Researcher: The target is a bacterial ribosome-associated protein: MIEFELSSEYIELIKLLKRLQLVESGGQAKLVVDEGYVLLNGEVEYRKRAKIRPGDIIEFDGQKILVK

The starting nanobody, numbered sequentially along its chain, is: QVQLVESGGGLVQPGGSLRLSCAASGSIFSLVAMGWYRQAPGKQRELVAHITSYGSTDYADSVKGRFTISRDNAKNTVYLQMNSLKPEDTAVYYCNEVILSWVDDTLVPTPTPRSWGQGTQVTVSS

Modelled complex:
């Protein structure tokens, strides 16, 4: 499990994926979200700009990310 | 639209080896986990191996130590090296993208809901 500490109220999902270097570009982040490969709190998240807040759990490509 | 083309199957004697290839089209391949599945006559399709985009692998118990999954992201290709083949390995082999999710402390692979390719037949018989 990866822990990510927010310095703000929230981070957008595609920015989080780039920040953690799980993808190399915003285009890649948009693609994996659009195609249904990213889970938010156990359910597939299709909203590229979903607001991710402390307590949220993101899953992608075998990585589990706790946002705090 | 992603298309998946499996190849490398054939007829082989017990103890033999085969190397399967899966060519994927599309730009998502290098970003997601990939898996090899097999389906024997009268049985459900089962996952035999998966590999994450960063190279972490896992195997079904029935093939551990005999099969090796690998990938070449530059060529959009995933491979399955099958050694020490047994008659029980006879099946049509398929590749697909894999959605990996955590259920408690267990990583659970699920195939994507897209269409499967034609597969490649592997027959292990004397």
């Amino acid at each position: 499990m990866i822990e990510f500490e927010l310095s703000s109220e929230y981070i957008e999902l595609i920015k989080l994926l780039k920040r953690l270097q799980l993808v190399e570009s915003g285009g890649q982040a948009k693609l994996v979200v659009d195609e249904g490969y990213v889970l938010l709190n156990g359910e597939v998240e299709y909203r590229k700009r979903a607001k991710i807040r402390p307590g949220d759990i993101i899953e992608f490509d075998g990585q589990k990310i706790l946002v705090k | 639209q992603v298309q998946l083309v499996e190849s490398g199957g054939g007829l082989v004697q017990p103890g033999g080896s085969l190397r399967l290839s899966c060519a994927a089209s599309g730009s998502i391949f290098s970003l997601v986990a990939m898996g090899w599945y097999r389906q024997a006559p009268g049985k459900q399709r089962e996952l035999v191996a998966h590999i994450t985009s960063y190279g972490s692998t896992d195997y079904a118990d029935s093939v551990k130590g005999r099969f090796t999954i690998s990938r070449d992201n530059a060529k959009n290709t995933v491979y399955l090296q099958m050694n020490s083949l047994k008659p029980e390995d006879t099946a049509v082999y398929y590749c697909n993208e894999v959605i990996l999710s955590w259920v408690d402390d267990t990583l659970v692979p699920t195939p994507t809901p897209r269409s499967w390719g034609q597969g490649t037949q592997v027959t292990v018989s004397s």

Modeller: Every structure and outcome here is a computed prediction, with no laboratory measurement behind it.

Researcher: The first candidate changes the binder's valine 32 to alanine in CDR1 and serine 101 to aspartate in CDR3. Val32 rests against target Tyr37, while Ser101 grazes target Leu39 and Glu59. What happens?

Modeller: A large predicted loss, with no reliable binding pose. Alanine may cover Tyr37 poorly, or aspartate may repel Glu59. The starting design remains the parent sequence.

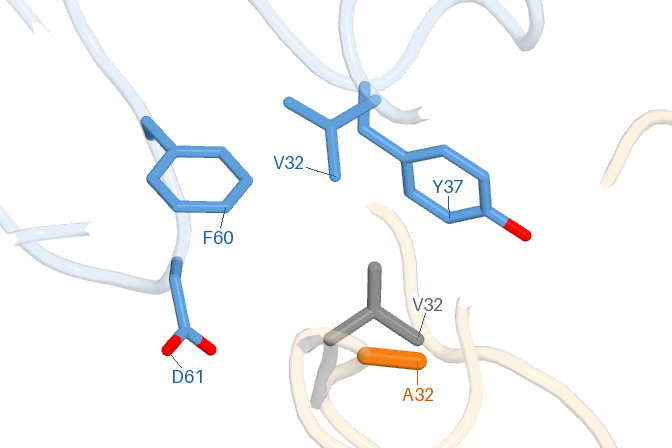
Valine 32 to alanine near target Tyr37, with old side chains gray, new ones orange and target residues blue. These views use one predicted model apiece and draw its polar contacts as dashes; the discussion ignores those that don't recur across predictions.

Researcher: What about tyrosine 54 to arginine in CDR2, with arginine 114 to glutamine in CDR3? Tyr54 lies against target Asp61 and Gln63, hydrogen-bonding to both, and Arg114 hydrogen-bonds to target Tyr37.

Modeller: The pair is predicted to be severely damaging, and the pose becomes uncertain. Both replacements alter hydrogen-bonding residues, so either could be responsible.

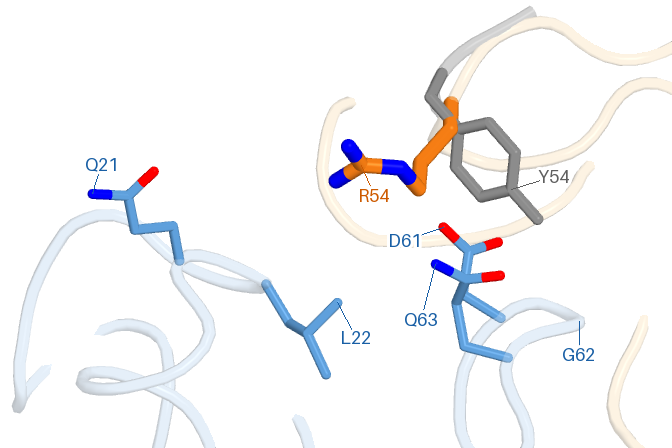
Tyrosine 54 to arginine near target Asp61 and Gln63.

Researcher: Take isoleucine 28 to leucine in CDR1 and threonine 106 to glycine in CDR3. Ile28 nestles among target Leu31, Val32, Glu35 and Tyr37; Thr106 has no lasting contact.

Modeller: That candidate underperforms badly in silico and has no dependable pose. Leucine's different branching might fit less well, but that is speculation.

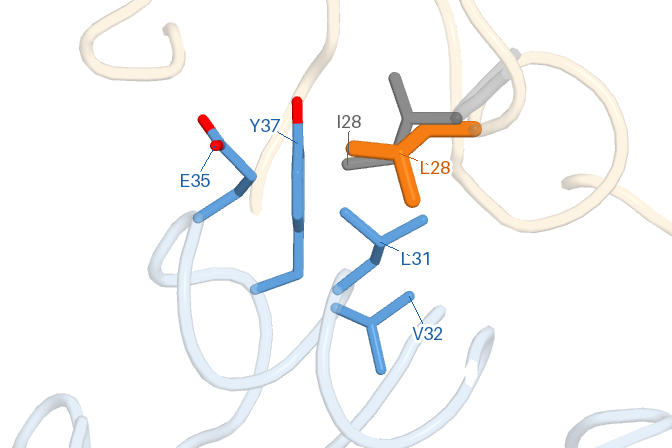
Isoleucine 28 to leucine beside target Leu31, Val32, Glu35 and Tyr37.

Researcher: And serine 27 to asparagine in CDR1, with tyrosine 54 to tryptophan? Ser27 only brushes target Leu31, while Tyr54 has its bonds to target Asp61 and Gln63.

Modeller: These are predicted to be tolerated, about level with the parent sequence, which stays. Asn27 remains peripheral. Trp54 keeps the bond to Asp61's backbone and leans on Gln63 without bonding to it. Binder Glu97 gains a hydrogen bond to target Tyr37, while binder Trp102 loses one to target Gly62. Another aromatic ring seems an adequate substitute.

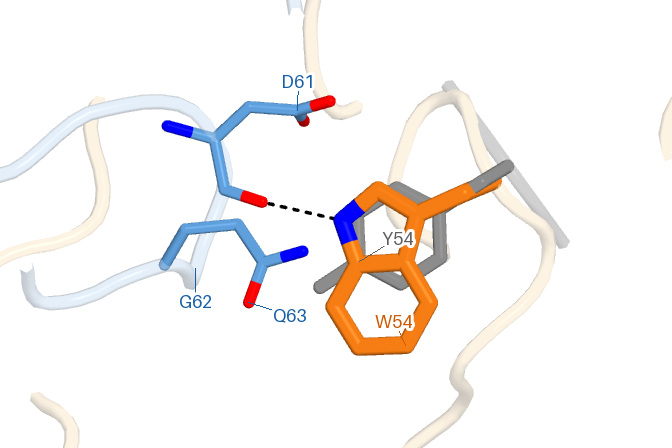
Tyrosine 54 to tryptophan beside target Asp61, Gly62 and Gln63.

Researcher: How does alanine 33 to proline fare? This CDR1 alanine hydrogen-bonds through its backbone to target Asp61.

Modeller: It is superior by the score and becomes the parent sequence. Proline has no backbone NH to donate, and its ring sits against Asp61 instead. That fit, or a stiffer loop, may outweigh the lost bond.

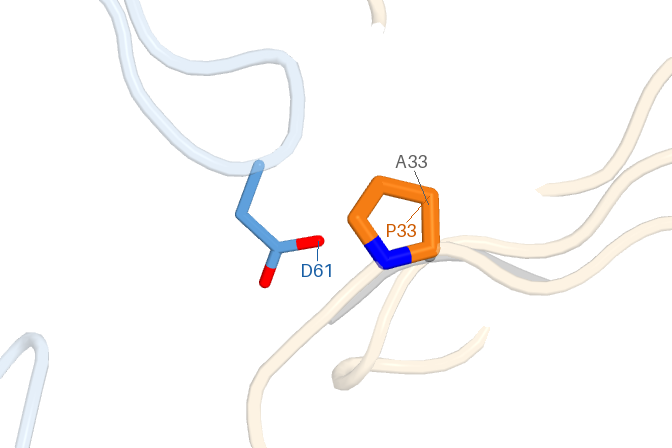
Alanine 33 to proline beside target Asp61.

Researcher: Consider leucine 31 to serine in CDR1, tyrosine 54 to histidine, and isoleucine 99 to tyrosine in CDR3. Leu31 touches target Gln28 and Val32, Tyr54 engages target Asp61 and Gln63, and Ile99 meets target Tyr37.

Modeller: The predicted loss is large, and no convincing pose emerges. Serine gives up hydrophobic surface, histidine has less reach and tyrosine adds bulk; their effects cannot be separated.

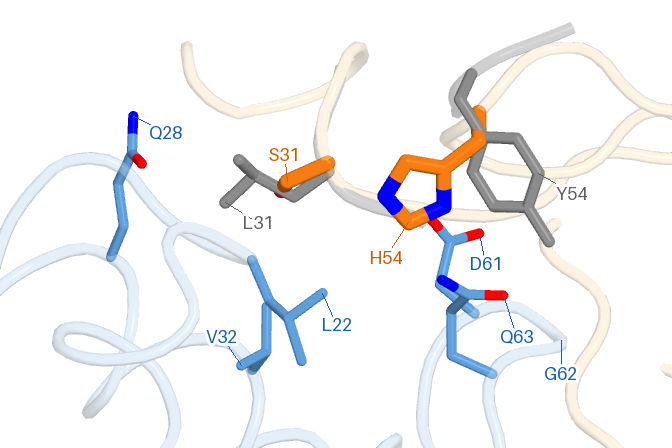
Tyrosine 54 to histidine and leucine 31 to serine, near target Asp61, Gln63, Gln28 and Val32.

Researcher: What of threonine 106 to glycine, valine 108 to threonine and threonine 110 to isoleucine? None of these CDR3 residues steadily contacts the target.

Modeller: Together they outperform the parent sequence in silico, and all are carried forward. They still make no steady contact, but binder Trp102 now rests on target Gly62 and Gln63, and binder Arg114 on target Tyr37, while binder Leu107 leaves Gly62. The loop probably settles differently. Gly106 was also in an earlier losing pair, so it is not harmful in every setting.

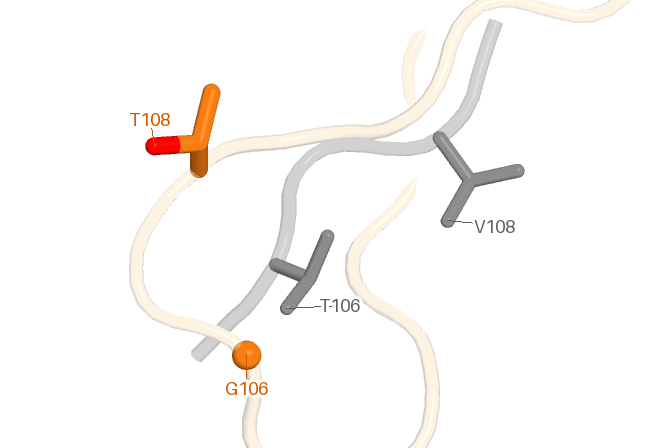
Threonine 106 to glycine and valine 108 to threonine, with no target residue close enough to draw.

Researcher: Now serine 53 to arginine in CDR2, with valine 98 to leucine and arginine 114 to asparagine in CDR3. Ser53 hydrogen-bonds to target Asp61 through backbone and side chain. Val98 skims target Tyr37, and Arg114 lies against that ring while bonding to target Glu35's backbone.

Modeller: This is far inferior by the score, with no trustworthy pose. Arginine may be too large at 53 despite a charge that complements Asp61, or asparagine too short at 114.

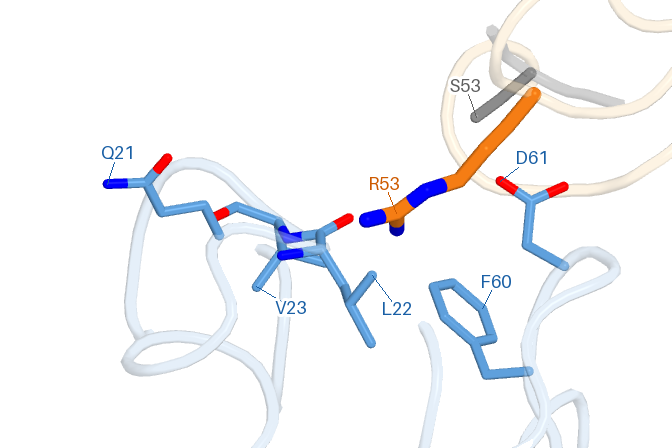
Serine 53 to arginine near target Phe60 and Asp61.

Researcher: Suppose we change leucine 31 to arginine, glutamate 97 to aspartate and arginine 114 to glycine. Leu31 touches target Gln28 and Val32; in CDR3, Glu97 and Arg114 both contact target Tyr37 and hydrogen-bond to it and target Glu35, respectively.

Modeller: The combination is predicted to be very damaging. The binder adopts another pose, with Arg31 against target Leu39 and bonded backbone to backbone with target Gly62. Asp97 and Gly114 hold no steady contact, suggesting that the grip around Tyr37 needs longer side chains.

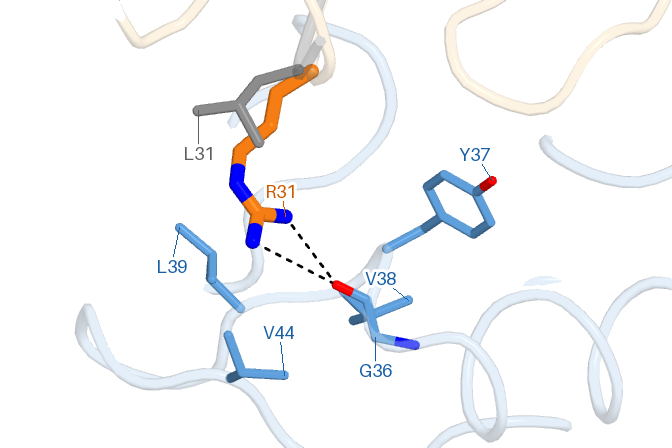
Leucine 31 to arginine near target Tyr37 and Leu39.

Researcher: And serine 53 to tyrosine alone, at the position that hydrogen-bonds to target Asp61?

Modeller: It underperforms heavily in silico, leaving the pose unresolved. As with arginine, a bulky side chain probably cannot reproduce serine's close approach to Asp61.

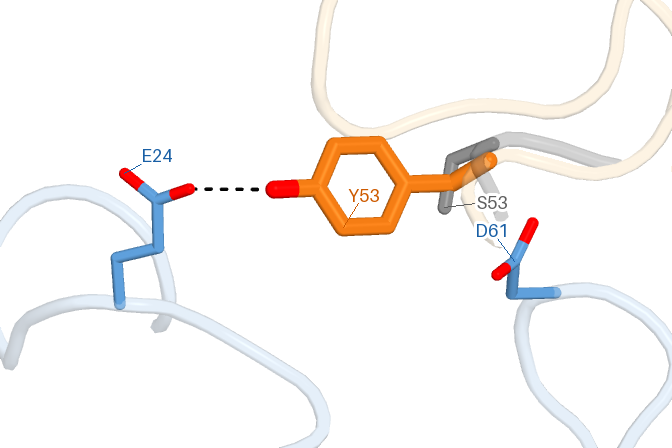
Serine 53 to tyrosine near target Glu24 and Asp61.

Researcher: What about serine 27 to asparagine with valine 103 to proline? Ser27 brushes target Leu31, and Val103 in CDR3 has no stable contact.

Modeller: A predicted gain, so both enter the parent sequence. Contacts at these positions are unchanged and do not explain it. Proline might steady the loop beside binder Trp102, though neither replacement is tested alone.

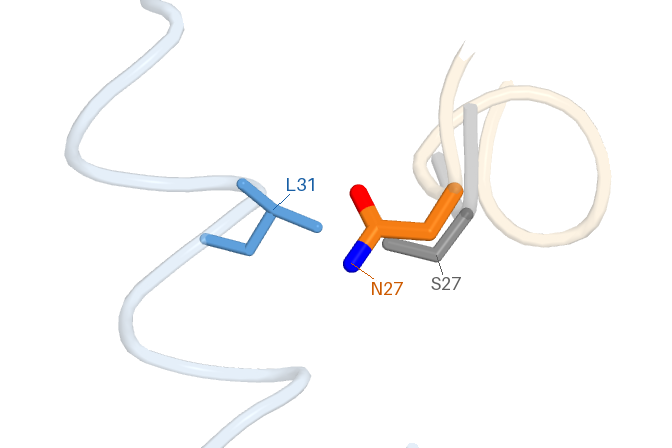
Serine 27 to asparagine beside target Leu31.

Researcher: Take serine 101 to glutamate. The serine makes glancing contact with target Leu39 and Glu59.

Modeller: By the score it is much inferior. Glu101 presses against Leu39, and binder Trp102 loses contact with target Gly62. A negative charge between a hydrophobic residue and Glu59 is probably unwelcome, consistent with the earlier candidate carrying aspartate here.

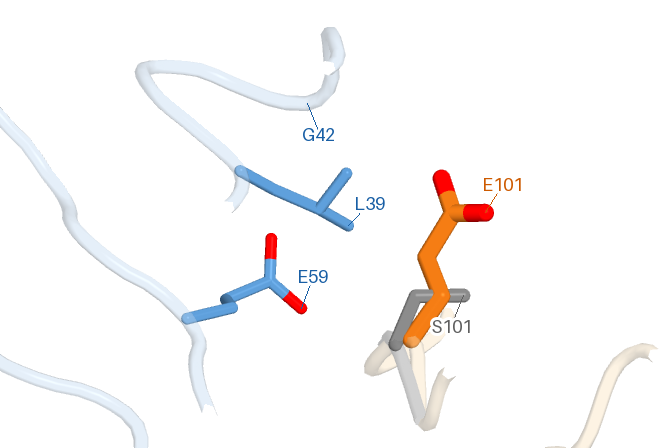
Serine 101 to glutamate near target Leu39 and Glu59.

Researcher: How about tyrosine 54 to leucine and tryptophan 102 to aspartate? Tyr54 bonds to target Asp61 and Gln63. Trp102 spans target Glu59, Gly62, Gln63 and Lys64, with a backbone hydrogen bond to Glu59.

Modeller: They bring a steep predicted loss and no credible pose. Two aromatic surfaces disappear together, leucine's side chain cannot hydrogen-bond, and aspartate may repel Glu59.

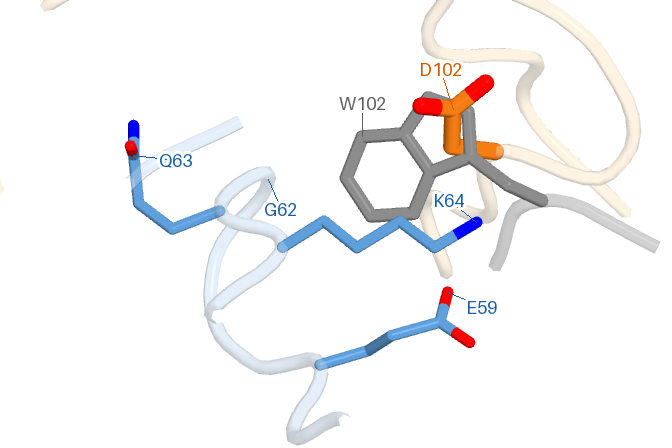
Tryptophan 102 to aspartate near target Glu59, Gly62, Gln63 and Lys64.

Researcher: Now proline 33 to threonine and arginine 114 to proline. Pro33 sits against target Asp61; Arg114 bonds to target Glu35 and Tyr37 and lies along the latter.

Modeller: The candidate underperforms by a wide margin in silico. Thr33 hydrogen-bonds to Asp61 through backbone and side chain, but Pro114 loses steady contact. The new bonds apparently cannot offset losing the arginine, the ring at 33, or both.

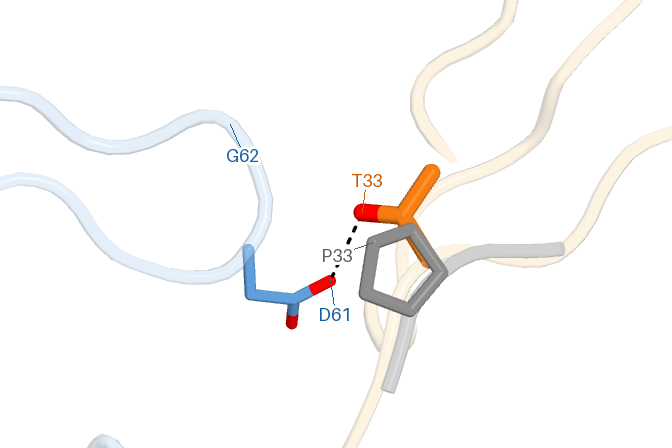
Proline 33 to threonine beside target Asp61 and Gly62.

Researcher: And valine 32 to phenylalanine with tyrosine 54 to arginine? Val32 touches target Tyr37, and Tyr54 bonds to target Asp61 and Gln63.

Modeller: These are predicted to be strongly damaging, and the binder cannot be placed with confidence. Phenylalanine may crowd Tyr37. Arg54 features in another large loss, though again with a companion.

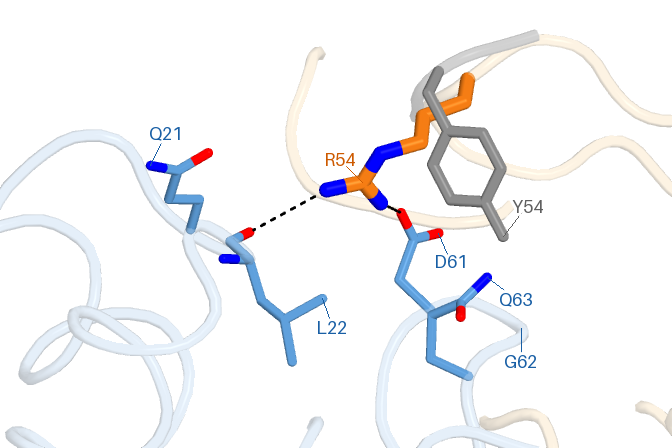
Tyrosine 54 to arginine near target Asp61 and Gln63.

Researcher: What happens with isoleucine 28 to leucine and leucine 31 to arginine? Ile28 contacts target Leu31, Val32, Glu35 and Tyr37; the binder's Leu31 contacts target Gln28 and Val32.

Modeller: The result is a large predicted loss. Leu28 keeps the same partners, while Arg31 trades target Val32 for a salt bridge with target Glu24. Binder Arg114 gains a salt bridge with target Glu35, but binder Thr52 leaves target Asp61 and binder Ile99 leaves target Tyr37. The charge pairs seem a poor exchange for close packing.

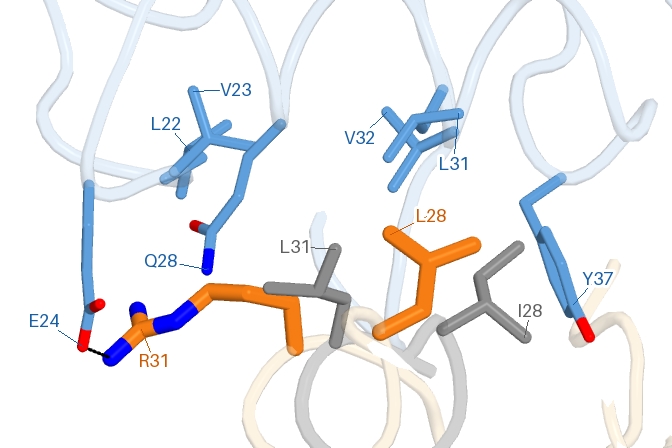
Leucine 31 to arginine and isoleucine 28 to leucine, near target Glu24, Gln28, Val32 and Tyr37.

Researcher: Which design is best overall, and what does this target want?

Modeller: The best carries Asn27, Pro33, Pro103, Gly106, Thr108 and Ile110. It is far superior to the start by the score, with a confidently predicted interface: QVQLVESGGGLVQPGGSLRLSCAASGNIFSLVPMGWYRQAPGKQRELVAHITSYGSTDYADSVKGRFTISRDNAKNTVYLQMNSLKPEDTAVYYCNEVILSWPDDGLTPIPTPRSWGQGTQVTVSS

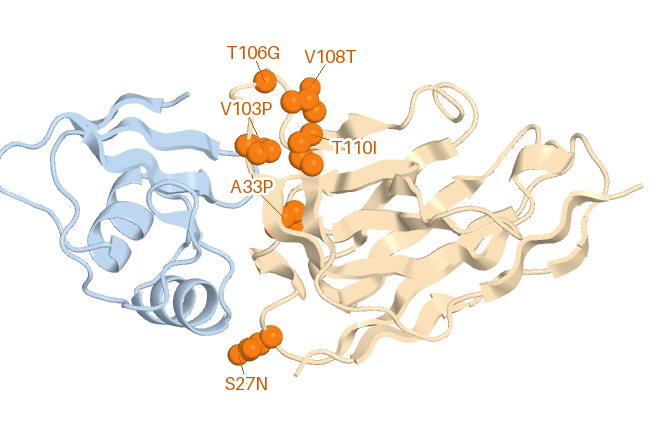
The final complex, target pale blue and binder pale orange, with side chains that differ from the start as orange spheres.

Modeller: The predictions favor covering two patches. Around target Val32 and Tyr37, they favor aliphatic side chains at binder positions 28, 31, 32 and 99, with Glu97 and Arg114 reaching in to hydrogen-bond. Around target Asp61, they favor proline at 33, a small serine at 53 and a hydrogen-bonding aromatic at 54. Binder Leu100 and Trp102 cover the neighboring target surface, and binder Asp105 pairs with target Lys64. CDR3 positions without direct contacts are worth varying.

The clearest things to avoid are bulk at 53 and negative charge at 101. Polar replacements at 31, resizing 32, and losing Trp102 or Arg114 also look unfavorable, though that evidence comes only from combined replacements.